# Editing a helical minibinder against an Oscillatoriales SH3 domain-containing protein

The surface this binder covers has two parts: a largely nonpolar helix near the target's N-terminus, and a patch of strands and loops where tryptophans and prolines lie among charged side chains. The target is an SH3 domain-containing protein from Oscillatoriales, and the binder is a three-helix protein of 83 residues.

Target sequence: MPQPKIYPHIIPAILAAYTILSSAALANQPPPPDAKGRFYNIDWPTWRVVDRDPRGLNCRRGPGINHSIVTRLRLMTLLTPVTPRRLEVDKDGDPWMEVRLSNGGSCFISANTWYVMPSWEEQGRR

Starting binder: NEAKIAMAITQALKEILKGMPPEVQEKVMSSLEQFMDDFEEEVKEKAKEAKGKGKEAKKEVKRLEQKAILLRWAYFEILAALQ

Predicted structure:
């Protein structure tokens, strides 16, 4: 009951955070995507699925939509890139990153921030 | 360092929201999602308007696109903390 004023405080705080985030180049932050959301640098330890499609994010045997689907990854799943990092650019110029699966296998996801984002934890392992 | 500041603000918001009832969390996150989606749509419209224009208009659109990406990143970090 005594929390109705929290909405007004939270929204301005997020707008303030957004304004601060929009300033000049930053050190020690995750690699930025380009303006179309594509990641050509994936040197970051932990990533998260942010694809809101209820069917999940397709993870494929190779880089590109022509490769068969190994599994589908649920929204908010934490992902670890393979070691060493493997980024592949498909024939359309779109980047794909290879990620580890819990069963010991791996597969490729589109390296685009509409589907995946870096985790901001210092260790990237919440 | 702006990345550290952004993470500190995101962490503060996580802690504030964790102390709220689930119903309040849900409403706040729904409002944040709507704001994020509206901003992304506004940036897309500005990008369409900037086609065929000079370098300054396109540079401003790129700046706005980066802001939208960072806002989206903050949103999902907060959402993750509440699950």
């Amino acid at each position: 009951m005594p929390q109705p004023k929290i909405y007004p405080h939270i929204i301005p705080a997020i707008l303030a955070a957004y304004t601060i985030l929009s300033s000049a180049a930053l050190a020690n932050q995750p690699p930025p995507p380009d303006a179309k959301g594509r990641f050509y640098n994936i040197d970051w330890p932990t990533w998260r699925v942010v694809d809101r499609d209820p069917r999940g994010l397709n993870c494929r045997r190779g880089p590109g939509i022509n490769h068969s689907i190994v599994t589908r990854l649920r929204l908010m799943t934490l992902l670890t890139p393979v070691t060493p990092r493997r980024l592949e650019v498909d024939k359309d110029g779109d980047p794909w990153m290879e990620v580890r699966l819990s069963n010991g296998g791996s597969c490729f996801i589109s390296a685009n921030t509409w589907y995946v984002m870096p985790s901001w934890e210092e260790q990237g392992r919440r | 360092n702006e990345a550290k500041i952004a993470m500190a603000i995101t962490q503060a918001l996580k802690e504030i929201l964790k102390g709220m009832p689930p119903e309040v969390q849900e409403k706040v996150m729904s409002s944040l999602e709507q704001f994020m989606d509206d901003f992304e749509e506004e940036v897309k419209e500005k990008a369409k308007e900037a086609k065929g224009k000079g370098k300054e208009a396109k540079k401003e659109v790129k700046r706005l696109e980066q802001k939208a990406i960072l806002l989206r990143w903050a949103y999902f970090e907060i959402l993750a903390a509440l699950q």

All structures and binding effects here come from computation, and none has been measured. Each trial edits the template, meaning the best binder so far, and is compared with it.

## Helix 1 and its neighbours

The first trial makes I16Y, at a helix 1 position with no steady target contact. Predicted binding is reduced. The tyrosine finds no lasting partner either, the pose shifts, and binder E2 leaves target A24. The larger ring may be hard to accommodate here.

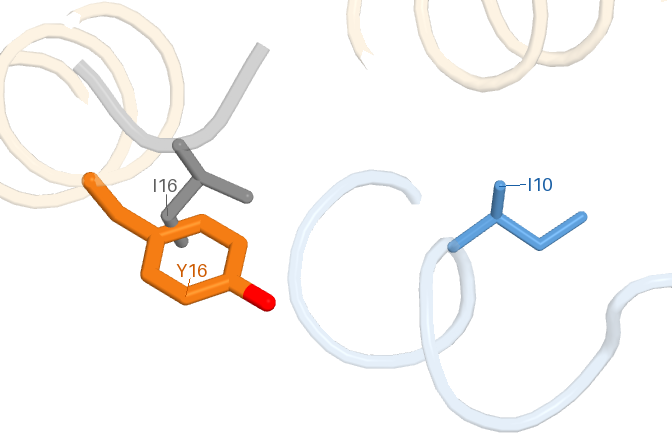
Binder edit I16Y near target I10, with the old side chain gray, the new one orange and target residues blue. These views use one predicted model apiece and draw its polar contacts as dashes; the text counts only contacts that most of the models share.

Next come M7Q, K27E and S31E together. Binder M7 packs against target W120, while the other two, on helix 2, make no steady contact. Predicted binding is sharply reduced, and no reliable pose emerges. The loss cannot be assigned to any one edit.

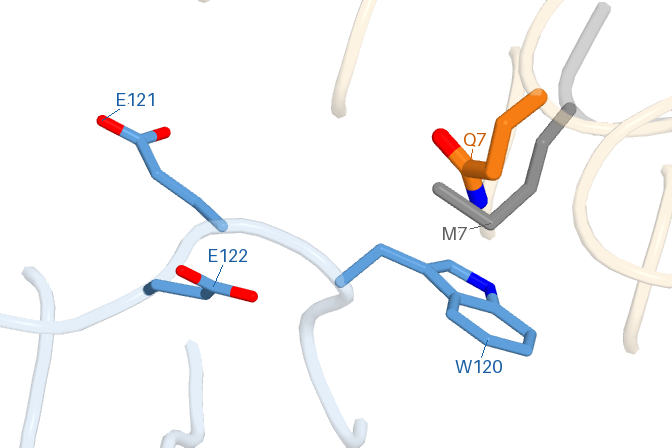
Binder edit M7Q with target W120, E121 and E122.

K27E is then paired with A80G, on helix 3, where the alanine grazes target R48 and M76. This pair improves predicted binding and enters the template. Binder E27 still has no steady partner, G80 lightly touches the same residues plus target E121, and binder I5 gains packing on target L21. Removing a methyl group may let the helix settle, but neither edit is tested alone.

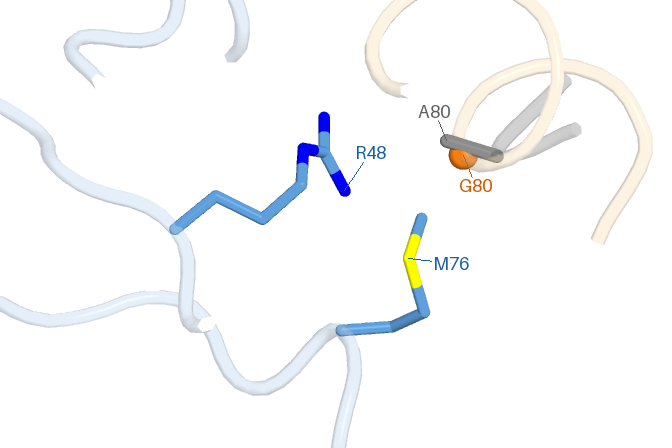
Binder edit A80G with target R48 and M76.

## Helix 3 and the strand-and-loop patch

F76W enlarges a ring that lies against target V50, R52, M76 and M117. Predicted binding is greatly reduced. The tryptophan trades target M117 for L75 and the pose moves. Binder D37 loses its salt bridge to target R52, and binder R72 its hydrogen bond to the target V50 backbone. The indole seems too bulky to fit without disturbing its neighbours.

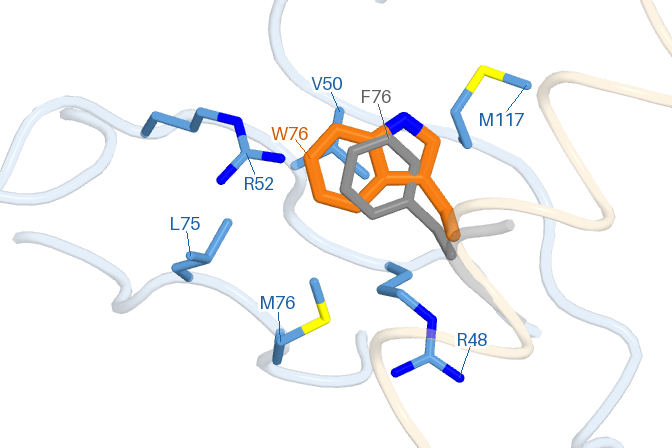
Binder edit F76W with target R48, V50, R52, L75, M76 and M117.

R72K replaces an arginine that packs on target W114 and hydrogen-bonds to the backbone of target V50 and W114. Predicted binding is essentially unchanged, so the template keeps arginine. In a shifted pose, the lysine packs on target V50 and M117 and bonds to the target T113 backbone. Either long, positive side chain can apparently reach a backbone carbonyl here.

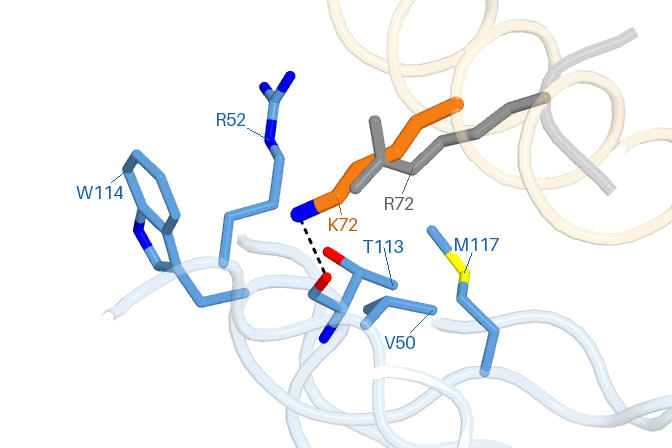
Binder edit R72K with target V50, R52, T113, W114 and M117.

The following trial combines K4R, I69A and E77N. Binder K4 brushes target Q29, and I69 rests on target P33. Binder E77 forms a salt bridge with target R48, hydrogen-bonds to target S119 and the W120 backbone, and packs on W120. The result is a large reduction in predicted binding, with no dependable pose. Shortening two contacting side chains at once is a plausible cause.

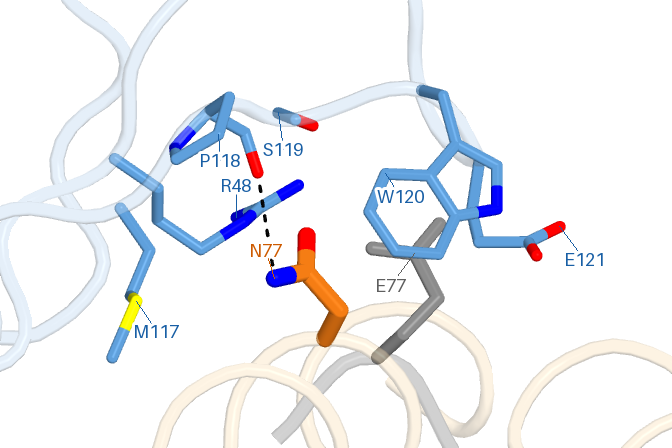
Binder edit E77N with target R48 and M117 through E121.

## Around target W114 and R52

E40L changes a helix 2 glutamate that packs against target W114. Predicted binding is improved, and L40 joins the template. The leucine only grazes the tryptophan in this model, so added packing is an unlikely explanation. An uncharged side chain may simply sit more comfortably beside the ring. Binder R72 also no longer lies close to the like charge of target R52.

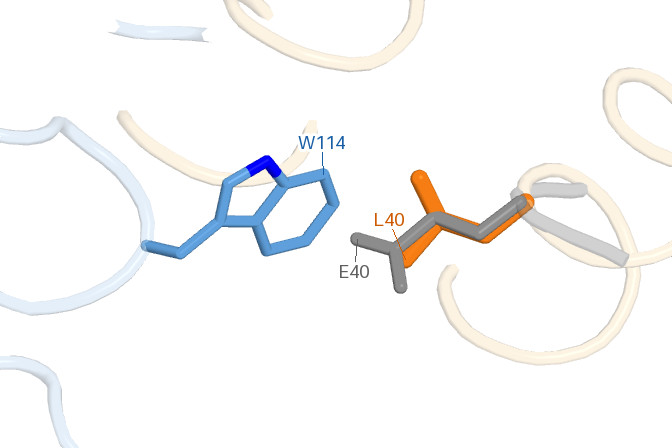
Binder edit E40L with target W114, the old binder overlaid on the new pose.

M7E and R72V are tried together. Binder M7 now only skims target W120, whereas R72 bonds to the backbone of target V50, T113 and W114. Predicted binding is heavily reduced and the pose becomes uncertain. Valine's side chain cannot donate those hydrogen bonds, although the new charge at position 7 may also matter.

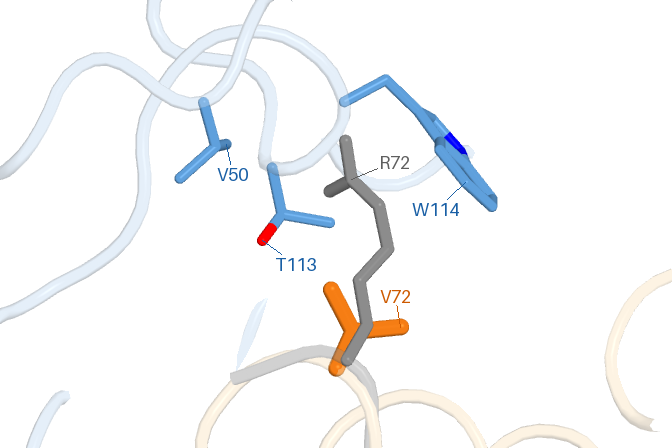
Binder edit R72V with target V50, T113 and W114, the variant overlaid on the earlier pose.

S31E returns on its own, at a site with no steady target contact. It reduces predicted binding. The glutamate has no partner either, so contacts do not explain the result, but this edit may have contributed to the loss in the second trial.

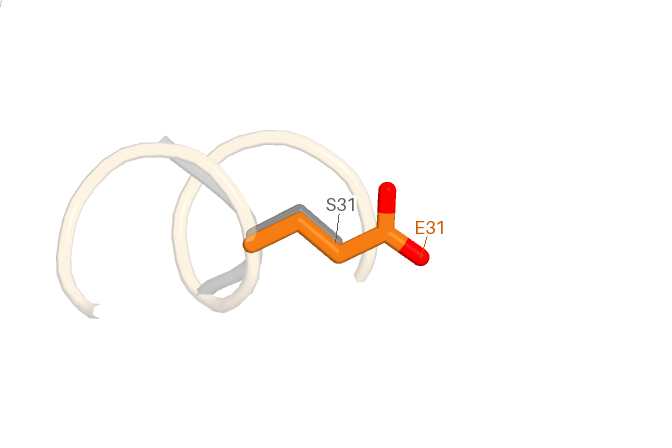
Binder edit S31E, with the old binder overlaid on the new pose and no target residue near enough to draw.

Another trial makes E33R, E42K and R72Y. Binder E33 forms a salt bridge with target R52, E42 has no steady contact, and R72 holds its three backbone bonds. Predicted binding is strongly reduced, leaving no trustworthy pose. An arginine facing target R52 could be repelled, and tyrosine is unlikely to reproduce the backbone bonds, but these effects are not separated.

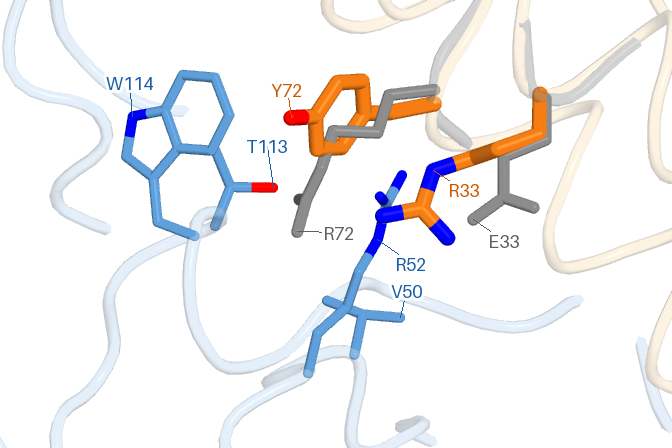
Binder edits R72Y and E33R with target V50, R52, T113 and W114, the variant overlaid on the earlier pose.

## Between target R52 and W120

I16V, F76H and E77L arrive together. In this template, binder I16 touches target A13, F76 lies against target V50, R52, M76 and M117, and E77 makes polar contacts with target R48 and S119 through E121. Predicted binding is about the same, and the template stands.

In the shifted pose, binder V16 has no steady contact and H76 keeps only target V50 and M117. Binder L77 packs on target P30, P118 and W120, while helix 1 gains contacts with target Q29, P30 and P32. New packing may offset the lost polar bonds.

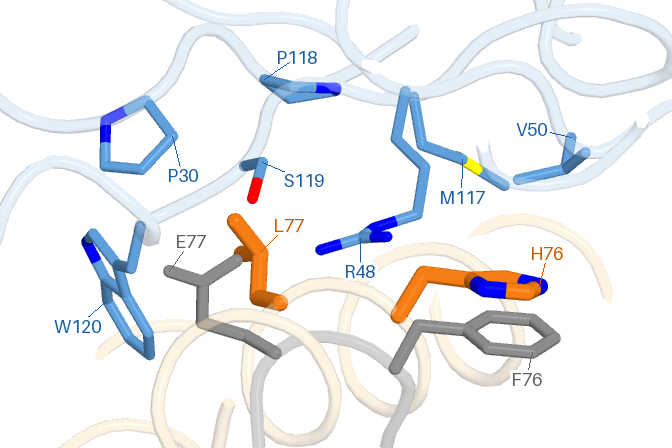
Binder edits E77L and F76H with target P30, R48, V50 and M117 through W120.

E33L with G80A alters the salt-bridge partner of target R52 and a glycine that grazes target R48, M76 and E121. Predicted binding is reduced. The leucine barely reaches target R52. The alanine keeps the same light contacts, but binder E77 loses its salt bridge to target R48. The restored methyl group could be interfering, though either edit may be responsible.

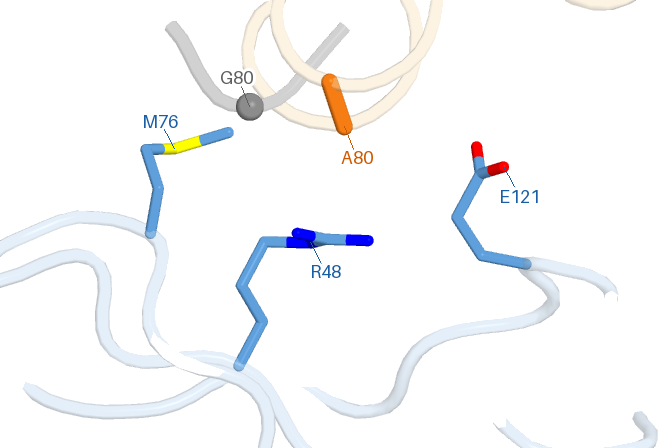
Binder edit G80A with target R48, M76 and E121.

E33Q removes the charge that pairs with target R52 while preserving the side chain's size. It leaves predicted binding roughly unchanged and is not kept. The glutamine only brushes the arginine, which suggests that this salt bridge is dispensable.

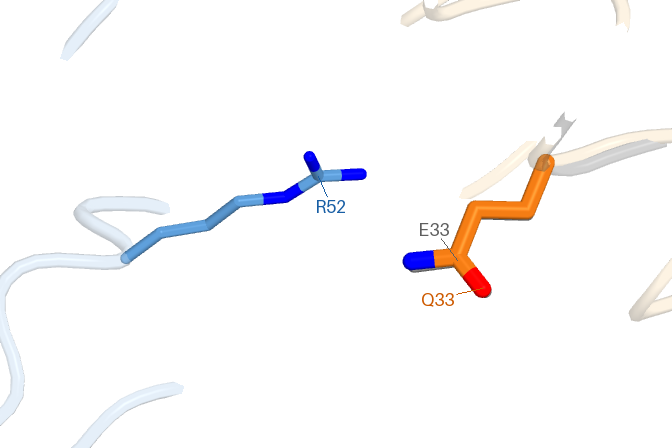
Binder edit E33Q with target R52, the old binder overlaid on the new pose.

K4A, M7Q and E65G form the next trial. Binder K4 now packs on target A25, M7 skims target W120, and E65 has no steady contact. Predicted binding is improved, and all three are carried forward. Binder A4 lightly touches target L21, L26 and Q29, Q7 packs on target W120, and G65 has no steady partner. A closer fit of helix 1 may help, but no single edit can take the credit.

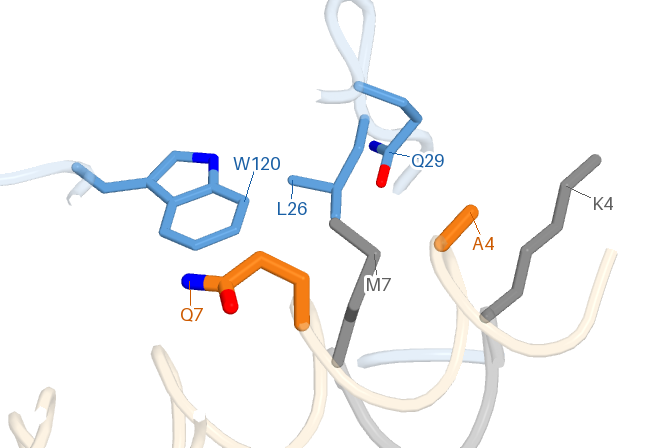
Binder edits K4A and M7Q with target L26, Q29 and W120, the old binder overlaid on the new pose.

## The contact faces of helices 2 and 3

R72Q and E77R change both the arginine that bonds to the target backbone and the glutamate that pairs with target R48. Predicted binding is markedly reduced. The pose moves, binder Q72 merely packs on target M117, and R77 hardly touches target E121. Binder K14 also loses a salt bridge to that glutamate. Both polar networks disappear with little to replace them, which probably explains the large drop.

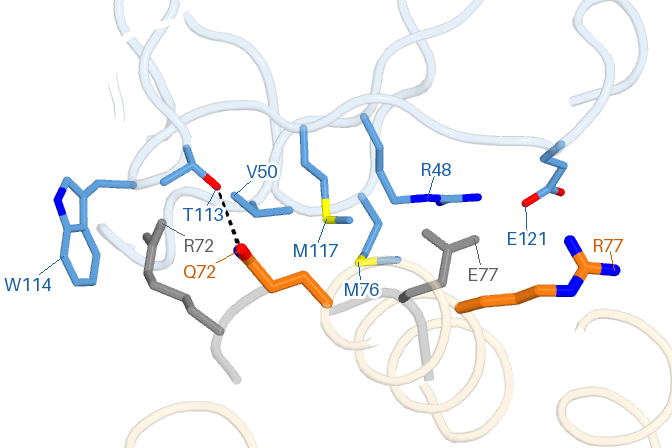
Binder edits E77R and R72Q with target R48, V50, M76, T113, W114, M117 and E121.

E33A shortens the side chain that pairs with target R52. Here predicted binding is reduced, and the alanine makes no steady contact. Since glutamine is tolerated, length and polarity appear to matter more than charge at this position.

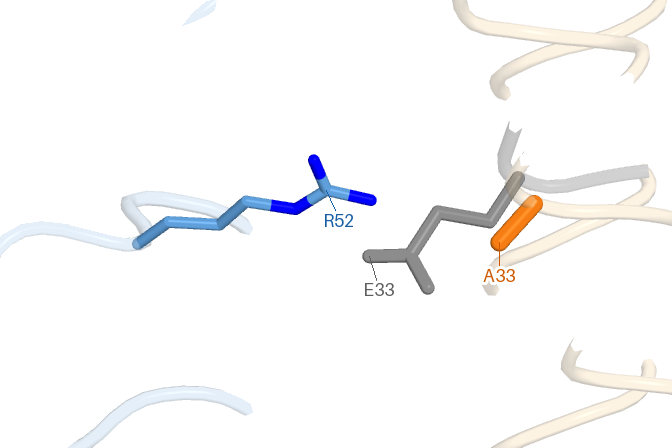
Binder edit E33A with target R52.

Q7M, S31G and W73P are combined next. Binder Q7 packs on target W120, and S31 has no steady contact. Binder W73 nestles among target P33, F39, M117, P118 and W120 and hydrogen-bonds to target T113. Predicted binding is severely reduced, with no convincing pose. Proline removes the large ring and tends to break helices, making it the likeliest cause, though it is not tested alone.

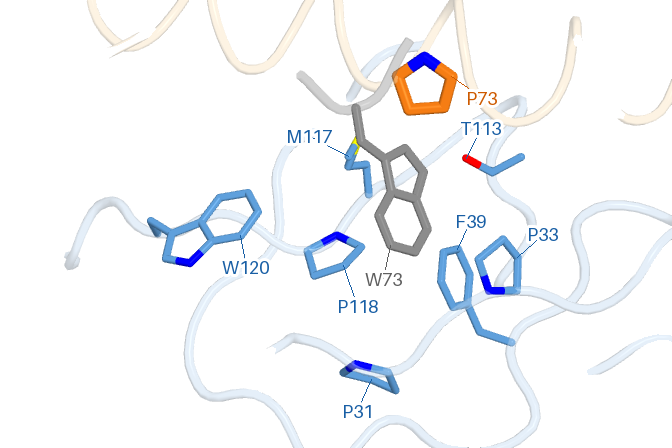
Binder edit W73P with target P31, P33, F39, T113, M117, P118 and W120.

## The interface as a whole

The best design carries K4A, M7Q, K27E, E40L, E65G and A80G. Its predicted binding is greatly improved over the start, and its interface is modelled with confidence.

Final binder: NEAAIAQAITQALKEILKGMPPEVQEEVMSSLEQFMDDFLEEVKEKAKEAKGKGKEAKKEVKRLGQKAILLRWAYFEILGALQ

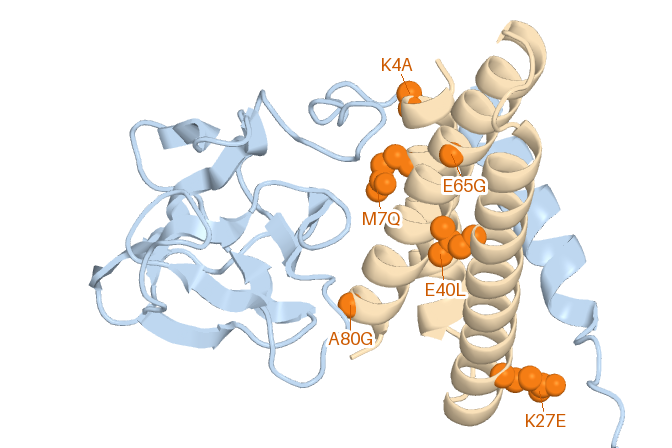
The final complex, with the target pale blue, the binder pale orange and side chains that differ from the start as orange spheres.

The predictions favor an intact helix 3 carrying the interface. Binder position 73 suits tryptophan among the target's prolines and aromatic rings. Position 72 suits arginine or lysine reaching the target backbone, and position 76 suits phenylalanine over the bulkier tryptophan. Glutamate at 77 links target R48 with the S119 to E121 loop, although leucine is tolerated alongside other edits.

Around that core, the predictions favor leucine at binder position 40 beside target W114, and glutamate or glutamine at 33 facing target R52. Helix 1 lays nonpolar side chains along target A13, A17 and L21. Alanine at 4, glutamine at 7 and glycine at 80 are supported only in combination with other edits.

The models argue against tyrosine at 16, glutamate at 31, alanine at 33 and tryptophan at 76. With less certainty, they also disfavor proline at 73, an uncharged residue at 72, and positive charges facing the target's arginines from 33 or 77.